# Side-chain replacements in a nanobody against a Pcc1-like KEOPS subunit

The site on this Pcc1-like subunit of the KEOPS complex, from the TACK group of archaea, posed a mixed chemical problem. Its helices presented nonpolar side chains, including L17, L60, I67 and L70, close to the charges of D25, R59 and D66. A binder had to cover the hydrocarbon while accommodating those charges. All structures and outcomes described here were predicted with a structural model, and none was verified by measurement.

Target sequence: MIEIEIRLRGDKEFLNLITLSLKPDYKDILFERTDDTLLVKFSADEITKARAMFNTITRLVQSITDIYTLAKEENLFR

Starting nanobody: QVQLQESGGGLVQAGGSLRLSCAASGRLDSNWDVAWFRQTPGKEREFVAAILDIDGRPLYADSVKGRLTISRGNAKNTVSLQMNVLKPDDTAVYYCAAKNPADRRRGGYWGQGTQVTVSS

Backbone model:
Amino acid sequence: MIEIEIRLRGDKEFLNLITLSLKPDYKDILFERTDDTLLVKFSADEITKARAMFNTITRLVQSITDIYTLAKEENLFR
Amino acid sequence: QVQLQESGGGLVQAGGSLRLSCAASGRLDSNWDVAWFRQTPGKEREFVAAILDIDGRPLYADSVKGRLTISRGNAKNTVSLQMNVLKPDDTAVYYCAAKNPADRRRGGYWGQGTQVTVSS
């Protein structure tokens, strides 16, 4: 049994976007939330499976960072 | 240089449908992360939906889930937002925005917005 926790720090909007992207597709993932922290927890019985899930989650976090950046931009900077 | 243009907004009765389109008027080197936002007067801009370059996966805000569908067009420079079962609360100016995932130093590109008005 391999257990992985990913700790993400950010503001409310950023952490909500992460949850939106993961929640529908990853039902075996547990989320624990505070005001500025989101813990993303999962387990796997093999290292290959654990790596695949970790890679998928981190690539989605990178893509959500793009969406978050767009959400924070103002039209005045175009 | 890339410019984005929204189209497809208008006035529609509650329960009706609209299809918004976001078109880039320049060349895109690759698929981009594309998102739709909306804003009503006196409120902050709200995330609506996005489609990501990395895997083409759509994302939706909870307030619109099940009613909206985001998709890419046949060409890499278009994205559509199909809006069904519209409610008066969906009334807003809808903006599309795009960000190139390969160039993180450059900010995003934004359209000027298209008005959607849903009457009861």

Residues were numbered sequentially along each chain, without an antibody numbering scheme. Each variant was made from, and compared with, the best design so far, termed the incumbent.

## The CDR2 edge near target D25

R57K, in CDR2 of the binder, was expected to leave affinity for the target about intact. Lysine, like arginine, lay against target D25 and formed a salt bridge with it, suggesting that either long cation served in this pose. The starting design remained the incumbent.

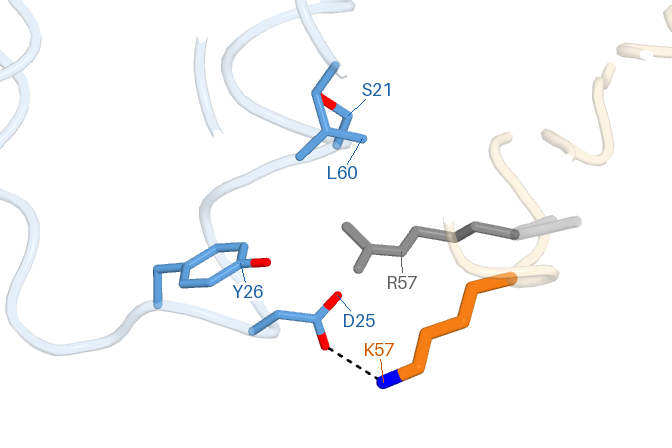
R57K is shown near target S21, D25 and L60, with the old side chain gray, the new one orange and target residues blue. Only one of the repeated predictions is pictured each time, with dashes for its possible hydrogen bonds; the description keeps to bonds found in a majority of the models.

## CDR3 and the helix bearing target Q62 to A71

The predicted affinity of the CDR3 variant G108A, set against the incumbent, came out ahead. Glycine had only grazed target L70, whereas the alanine methyl packed against it. The pose also shifted: binder R45 gained a hydrogen bond to the L70 backbone, while binder K99 lost its packing on that leucine. The benefit may therefore have come from both the added nonpolar contact and the reseating. G108A was carried forward.

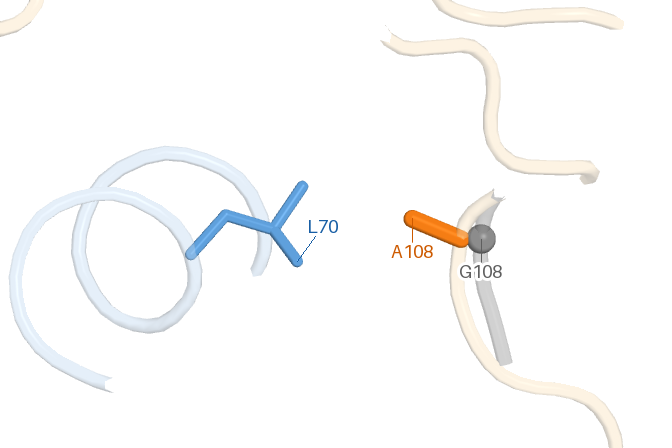
G108A is shown beside target L70, with the old binder superimposed on the new pose.

For variant R104P, also in CDR3, computed affinity was similar to the incumbent's. Arginine had packed on target Q62 and paired with target D66; proline scarcely reached Q62. Binder D33 also came close to the like-charged D66, and binder E44 lost a salt bridge to target K72. The contacts did not explain why these changes were tolerated, and R104 was kept.

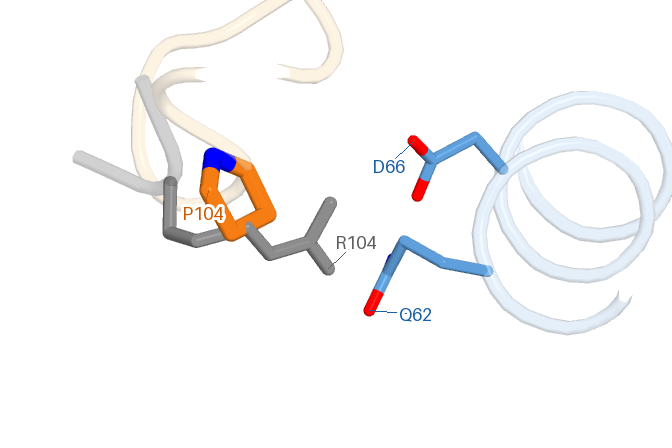
R104P is shown with target Q62 and D66.

P101T in CDR3 was expected to raise affinity. The proline backbone had hydrogen-bonded to target Q62, yet threonine made no persistent target contact. Elsewhere, binder R57 gained packing on target P24, binder L59 exchanged target I64 for L20, and binder K65 approached the like-charged target K23. Any benefit was presumably indirect, perhaps from freeing the loop of the proline ring's constraint. P101T joined the incumbent.

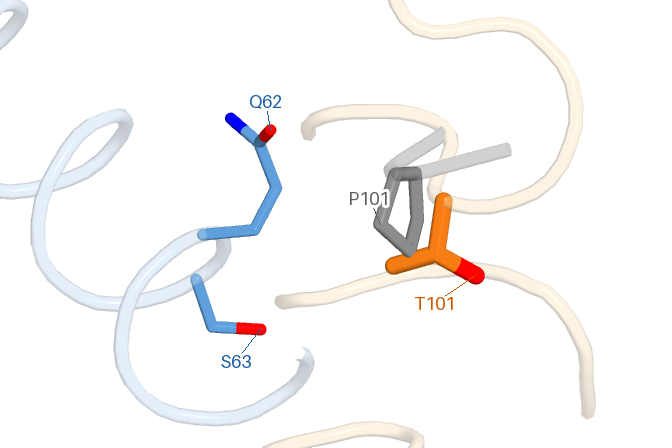
P101T is shown near target Q62 and S63.

Set against that incumbent, the A108L variant came out behind in predicted affinity. Leucine reached target A71 as well as L70, but the pose moved. Although binder D33 and A35 gained contact with target I67, binder F37 lost its packing on L70 and binder R45 lost its hydrogen bond to the L70 backbone. This CDR3 position apparently had room for a methyl group, while a larger branch displaced the neighboring framework. Alanine stayed.

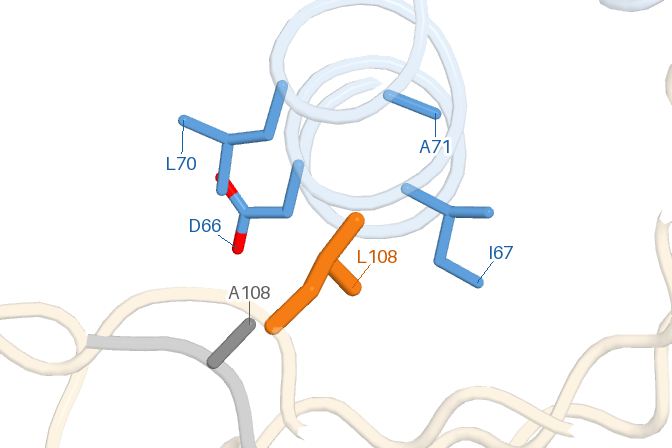
A108L is shown with target D66, I67, L70 and A71.

## The nonpolar face around target I67

Variant L59F, in CDR2, had lower modelled affinity than the incumbent and was dropped. Phenylalanine kept the leucine's contacts with target L20 and S21 and added I64 and I67. However, nearby binder R57 lost its hydrogen bond to the target S21 backbone and its packing on target P24 and L60. The ring seemed to gain contact at its neighbor's expense.

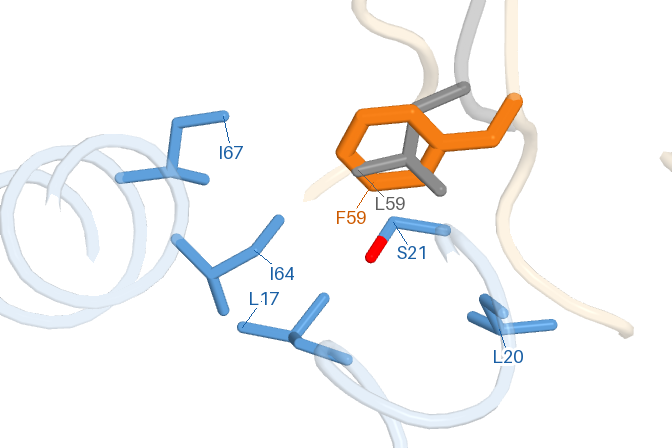
L59F is shown among target L17, L20, S21, I64 and I67.

K99W in CDR3 was predicted to raise affinity. Lysine had packed only on target D66, whereas tryptophan hydrogen-bonded to D66 and packed on it and on target I67 and L70. An indole combines a broad nonpolar surface with an NH donor, which plausibly suited a carboxylate bordering aliphatic side chains. Binder L59 also regained target I64, and binder R104 added packing on D66. The incumbent now carried G108A/P101T/K99W.

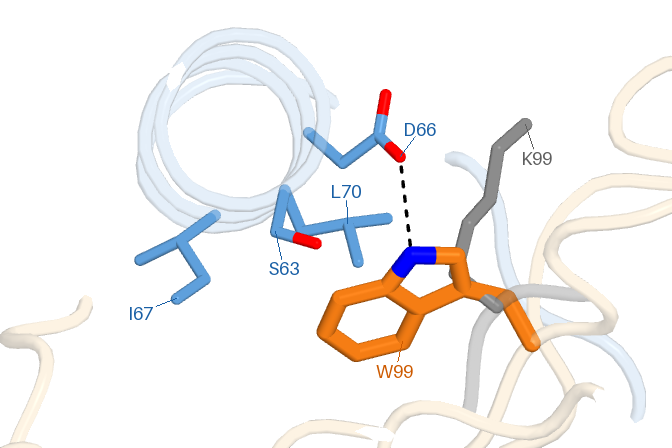
K99W is shown with target S63, D66, I67 and L70.

## The charged rim at target R59 and D66

The computed affinity of the CDR2 variant D53E fell behind the incumbent's. Glutamate preserved the aspartate's salt bridge to target R59, but binder D55 drew near the like-charged target D25, and binder R57 and L59 lost packing on target L60 and L17, respectively. Accommodating the extra methylene may have nudged the loop out of position. Aspartate was retained.

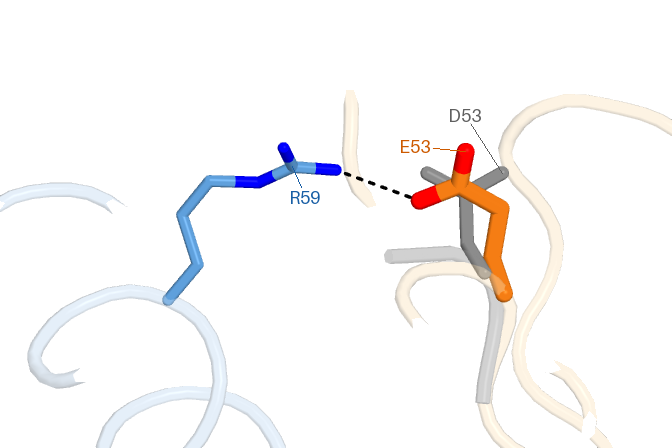
D53E is shown beside target R59.

For R104T in CDR3, predicted affinity was lower than the incumbent's, and the replacement was discarded. Arginine had packed on target Q62 and D66 and formed a salt bridge with the latter; the short, neutral threonine held no stable contact. A salt bridge gained between binder E44 and target K72 apparently did not compensate.

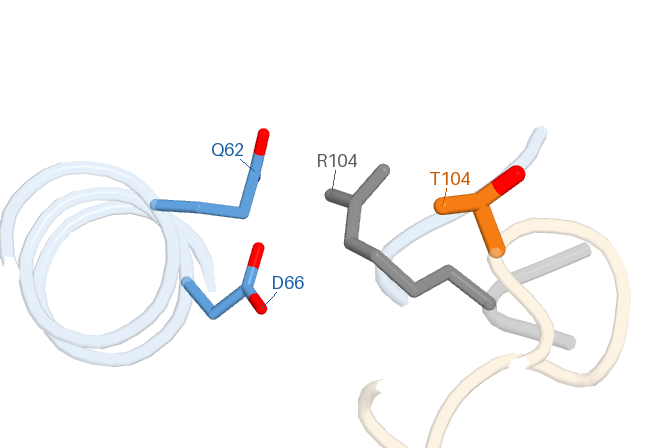
R104T is shown near target Q62 and D66.

## CDR2 and the patch around target L60

I54D in CDR2 was expected to lower affinity and was not kept. Isoleucine had covered target T56, R59 and L60. Aspartate contacted only R59, forming a salt bridge while binder D53 lost its own to the same arginine. Binder R57 also left target P24 and L60. The replacement thus appeared to trade nonpolar coverage for an ion pair that the loop already supplied.

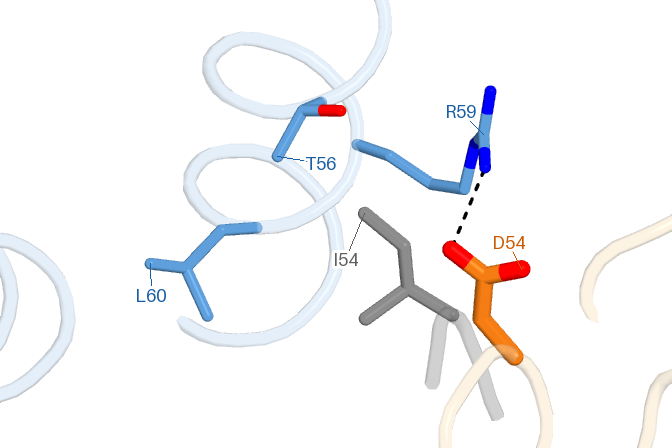
I54D is shown with target T56, R59 and L60.

The I54S variant came out far behind the incumbent in predicted affinity. Serine likewise touched only target R59, and the same binder D53 and R57 contacts disappeared, this time without a substitute salt bridge. Together, the two variants suggested that the branched hydrocarbon of I54 both covered the patch and braced CDR2. It stayed in place.

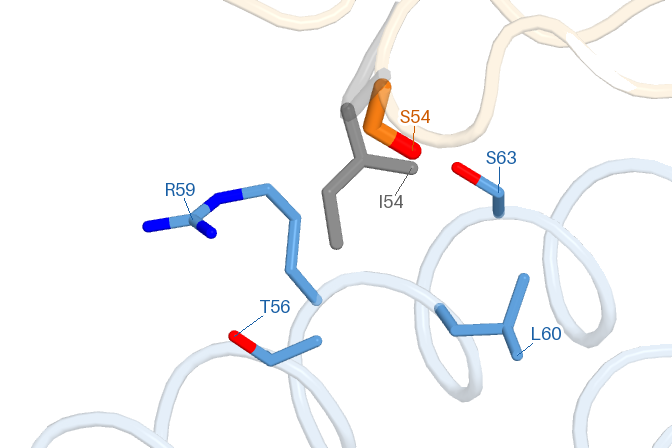
I54S is shown with target T56, R59, L60 and S63.

Variant L52A, also in CDR2, had lower computed affinity and was set aside. Leucine had rested on target S63, whereas alanine only brushed S63 and L60. Packing was also lost between binder R45 and target A71, binder R57 and target P24, and binder L59 and target L17. The leucine probably acted as a spacer that helped seat the wider interface.

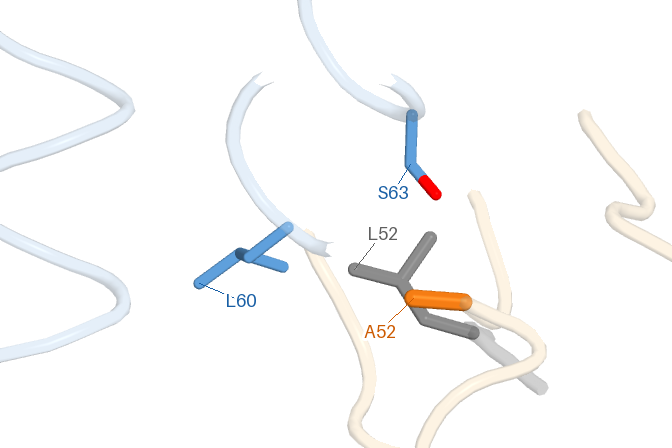
L52A is shown near target L60 and S63.

## The CDR3 flank

G107V was predicted to lower affinity, so this CDR3 position remained glycine. Glycine had lightly touched target N75 and F77, but valine made no lasting contact. Binder R104 lost its packing on target Q62 and D66, while binder R106 formed a salt bridge to D66. Valine may have disfavored a backbone conformation available to glycine, rearranging the loop.

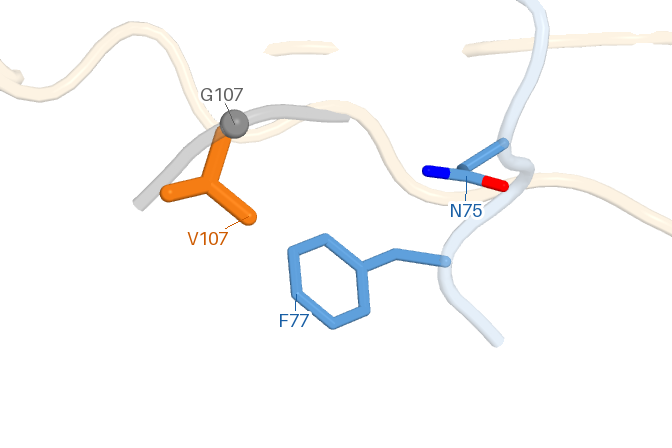
G107V is shown near target N75 and F77.

R104P, retested in the incumbent that now contained T101 and W99, came out far behind in modelled affinity and was not adopted. The arginine's packing on target Q62 and D66 and its salt bridge to D66 vanished, and proline supplied no steady contact. Since the same replacement had earlier been neutral, reliance on R104 apparently depended on the surrounding loop. The comparison could not assign that change to either P101T or K99W alone.

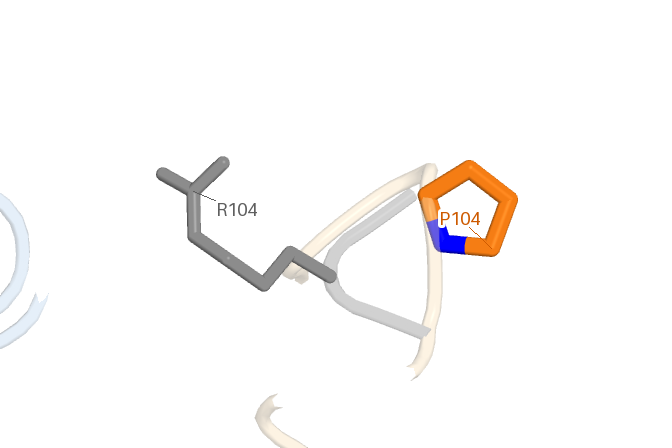
R104P is shown with the old binder superimposed on the new pose and no target residue close enough to be drawn.

For variant R104L, predicted affinity was far lower than the incumbent's. Leucine still packed on target D66 but lost Q62 and could not form the salt bridge; binder R57 also slipped from target P24 and L60. Hydrocarbon beside a carboxylate seemed a poor substitute for a countercharge in this version of CDR3, and arginine was retained.

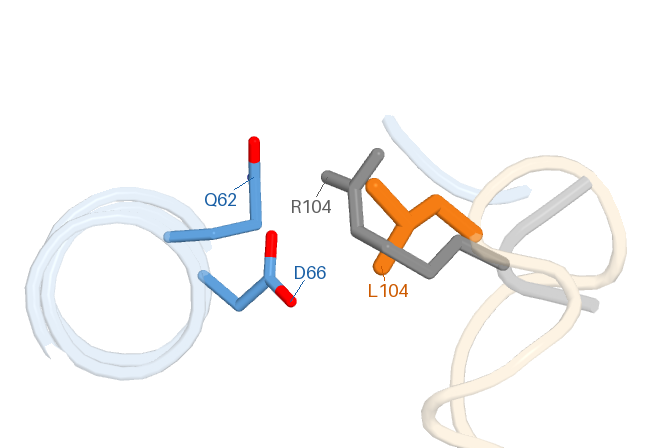
R104L is shown with target Q62 and D66.

## CDR2 across both target helices

R57F in CDR2 was expected to lower affinity and was not carried forward. In the incumbent, arginine hydrogen-bonded to the target S21 backbone, packed on target P24 and L60, and paired with target D25. Phenylalanine offered only packing, on S21 and P24, and binder D55 came close to D25. Removing the cation probably left those acidic groups poorly compensated.

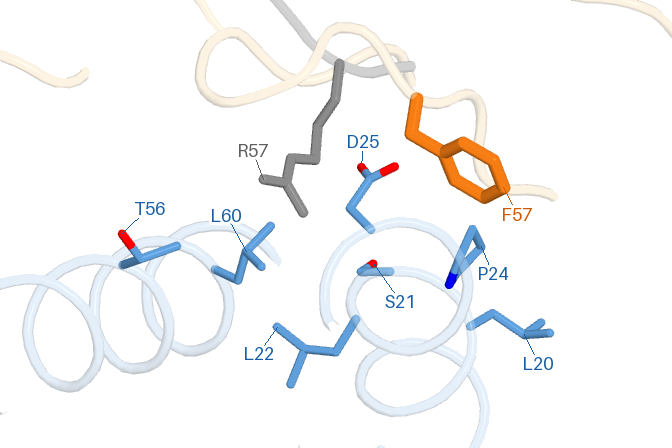
R57F is shown among target S21, P24, D25 and L60.

The predicted affinity of the CDR2 variant L52W came out far behind the incumbent's. Tryptophan extended beyond target S63 to I64 and I67, but binder D53 lost its salt bridge to target R59, binder I54 left target T56, and binder R45 lost packing on target A71. The indole likely wedged neighboring residues away. With alanine also disfavored, the retained leucine appeared to match the available space.

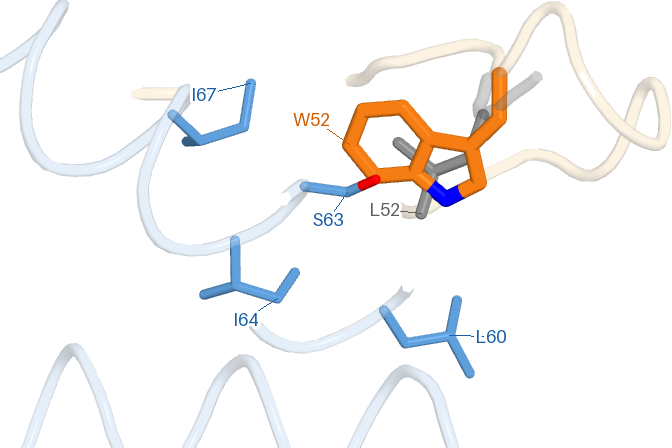
L52W is shown with target L60, S63, I64 and I67.

Variant R57G had lower computed affinity than the incumbent and was discarded. Glycine kept none of the arginine's contacts with target S21, P24, D25 or L60, and binder L59 lost target L17. Alongside the phenylalanine result and the earlier tolerance of lysine, this suggested that the CDR2 edge needed both reach and positive charge.

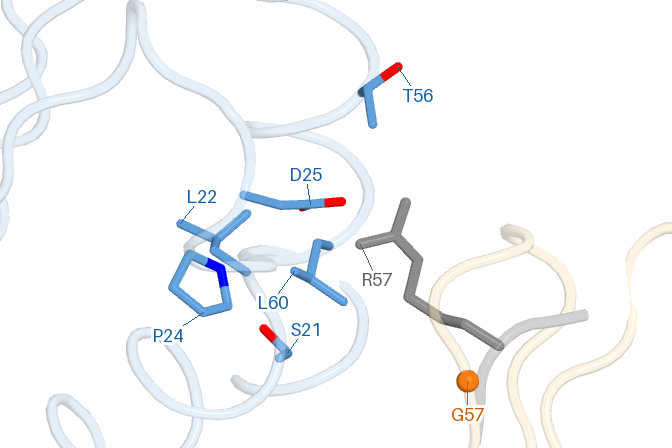
R57G is shown near target S21, P24, D25 and L60.

## The assembled interface

The best design overall was K99W/P101T/G108A. Its predicted affinity was far above that of the starting nanobody, and its interface was modelled with confidence.

Final nanobody: QVQLQESGGGLVQAGGSLRLSCAASGRLDSNWDVAWFRQTPGKEREFVAAILDIDGRPLYADSVKGRLTISRGNAKNTVSLQMNVLKPDDTAVYYCAAWNTADRRRGAYWGQGTQVTVSS

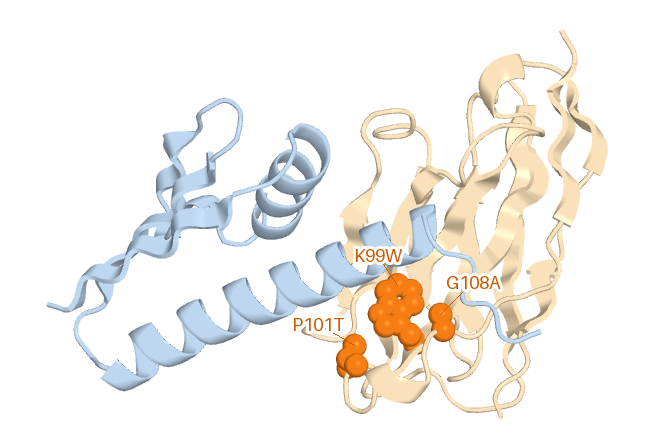
The whole final complex is shown with the target pale blue, the binder pale orange and the side chains that differ from the start as orange spheres.

The predictions favored nonpolar coverage of target I67 and L70, with tryptophan at binder position 99 also hydrogen-bonding to target D66 and a small alanine at 108 resting on L70. Binder framework residues F37, R45, F47 and W110 completed this face, although they were not varied. At position 101, threonine was preferred to proline despite making no steady contact. In CDR2, the predictions favored medium aliphatic side chains: L52 on target S63, I54 on target T56, R59 and L60, and L59 on the target helix bearing L17, L20 and S21.

Around the rim, they favored complementary charges of suitable length: a short acid at binder 53 for target R59, a long cation at 57 for target D25, and arginine at 104 for target D66 in the final CDR3. They disfavored removing those cations, placing small polar residues at 54, shrinking 52 or putting valine at 107. Extra bulk at 52, 59 or 108 was also disfavored, as each larger side chain gained contacts of its own while its neighbors lost some of theirs.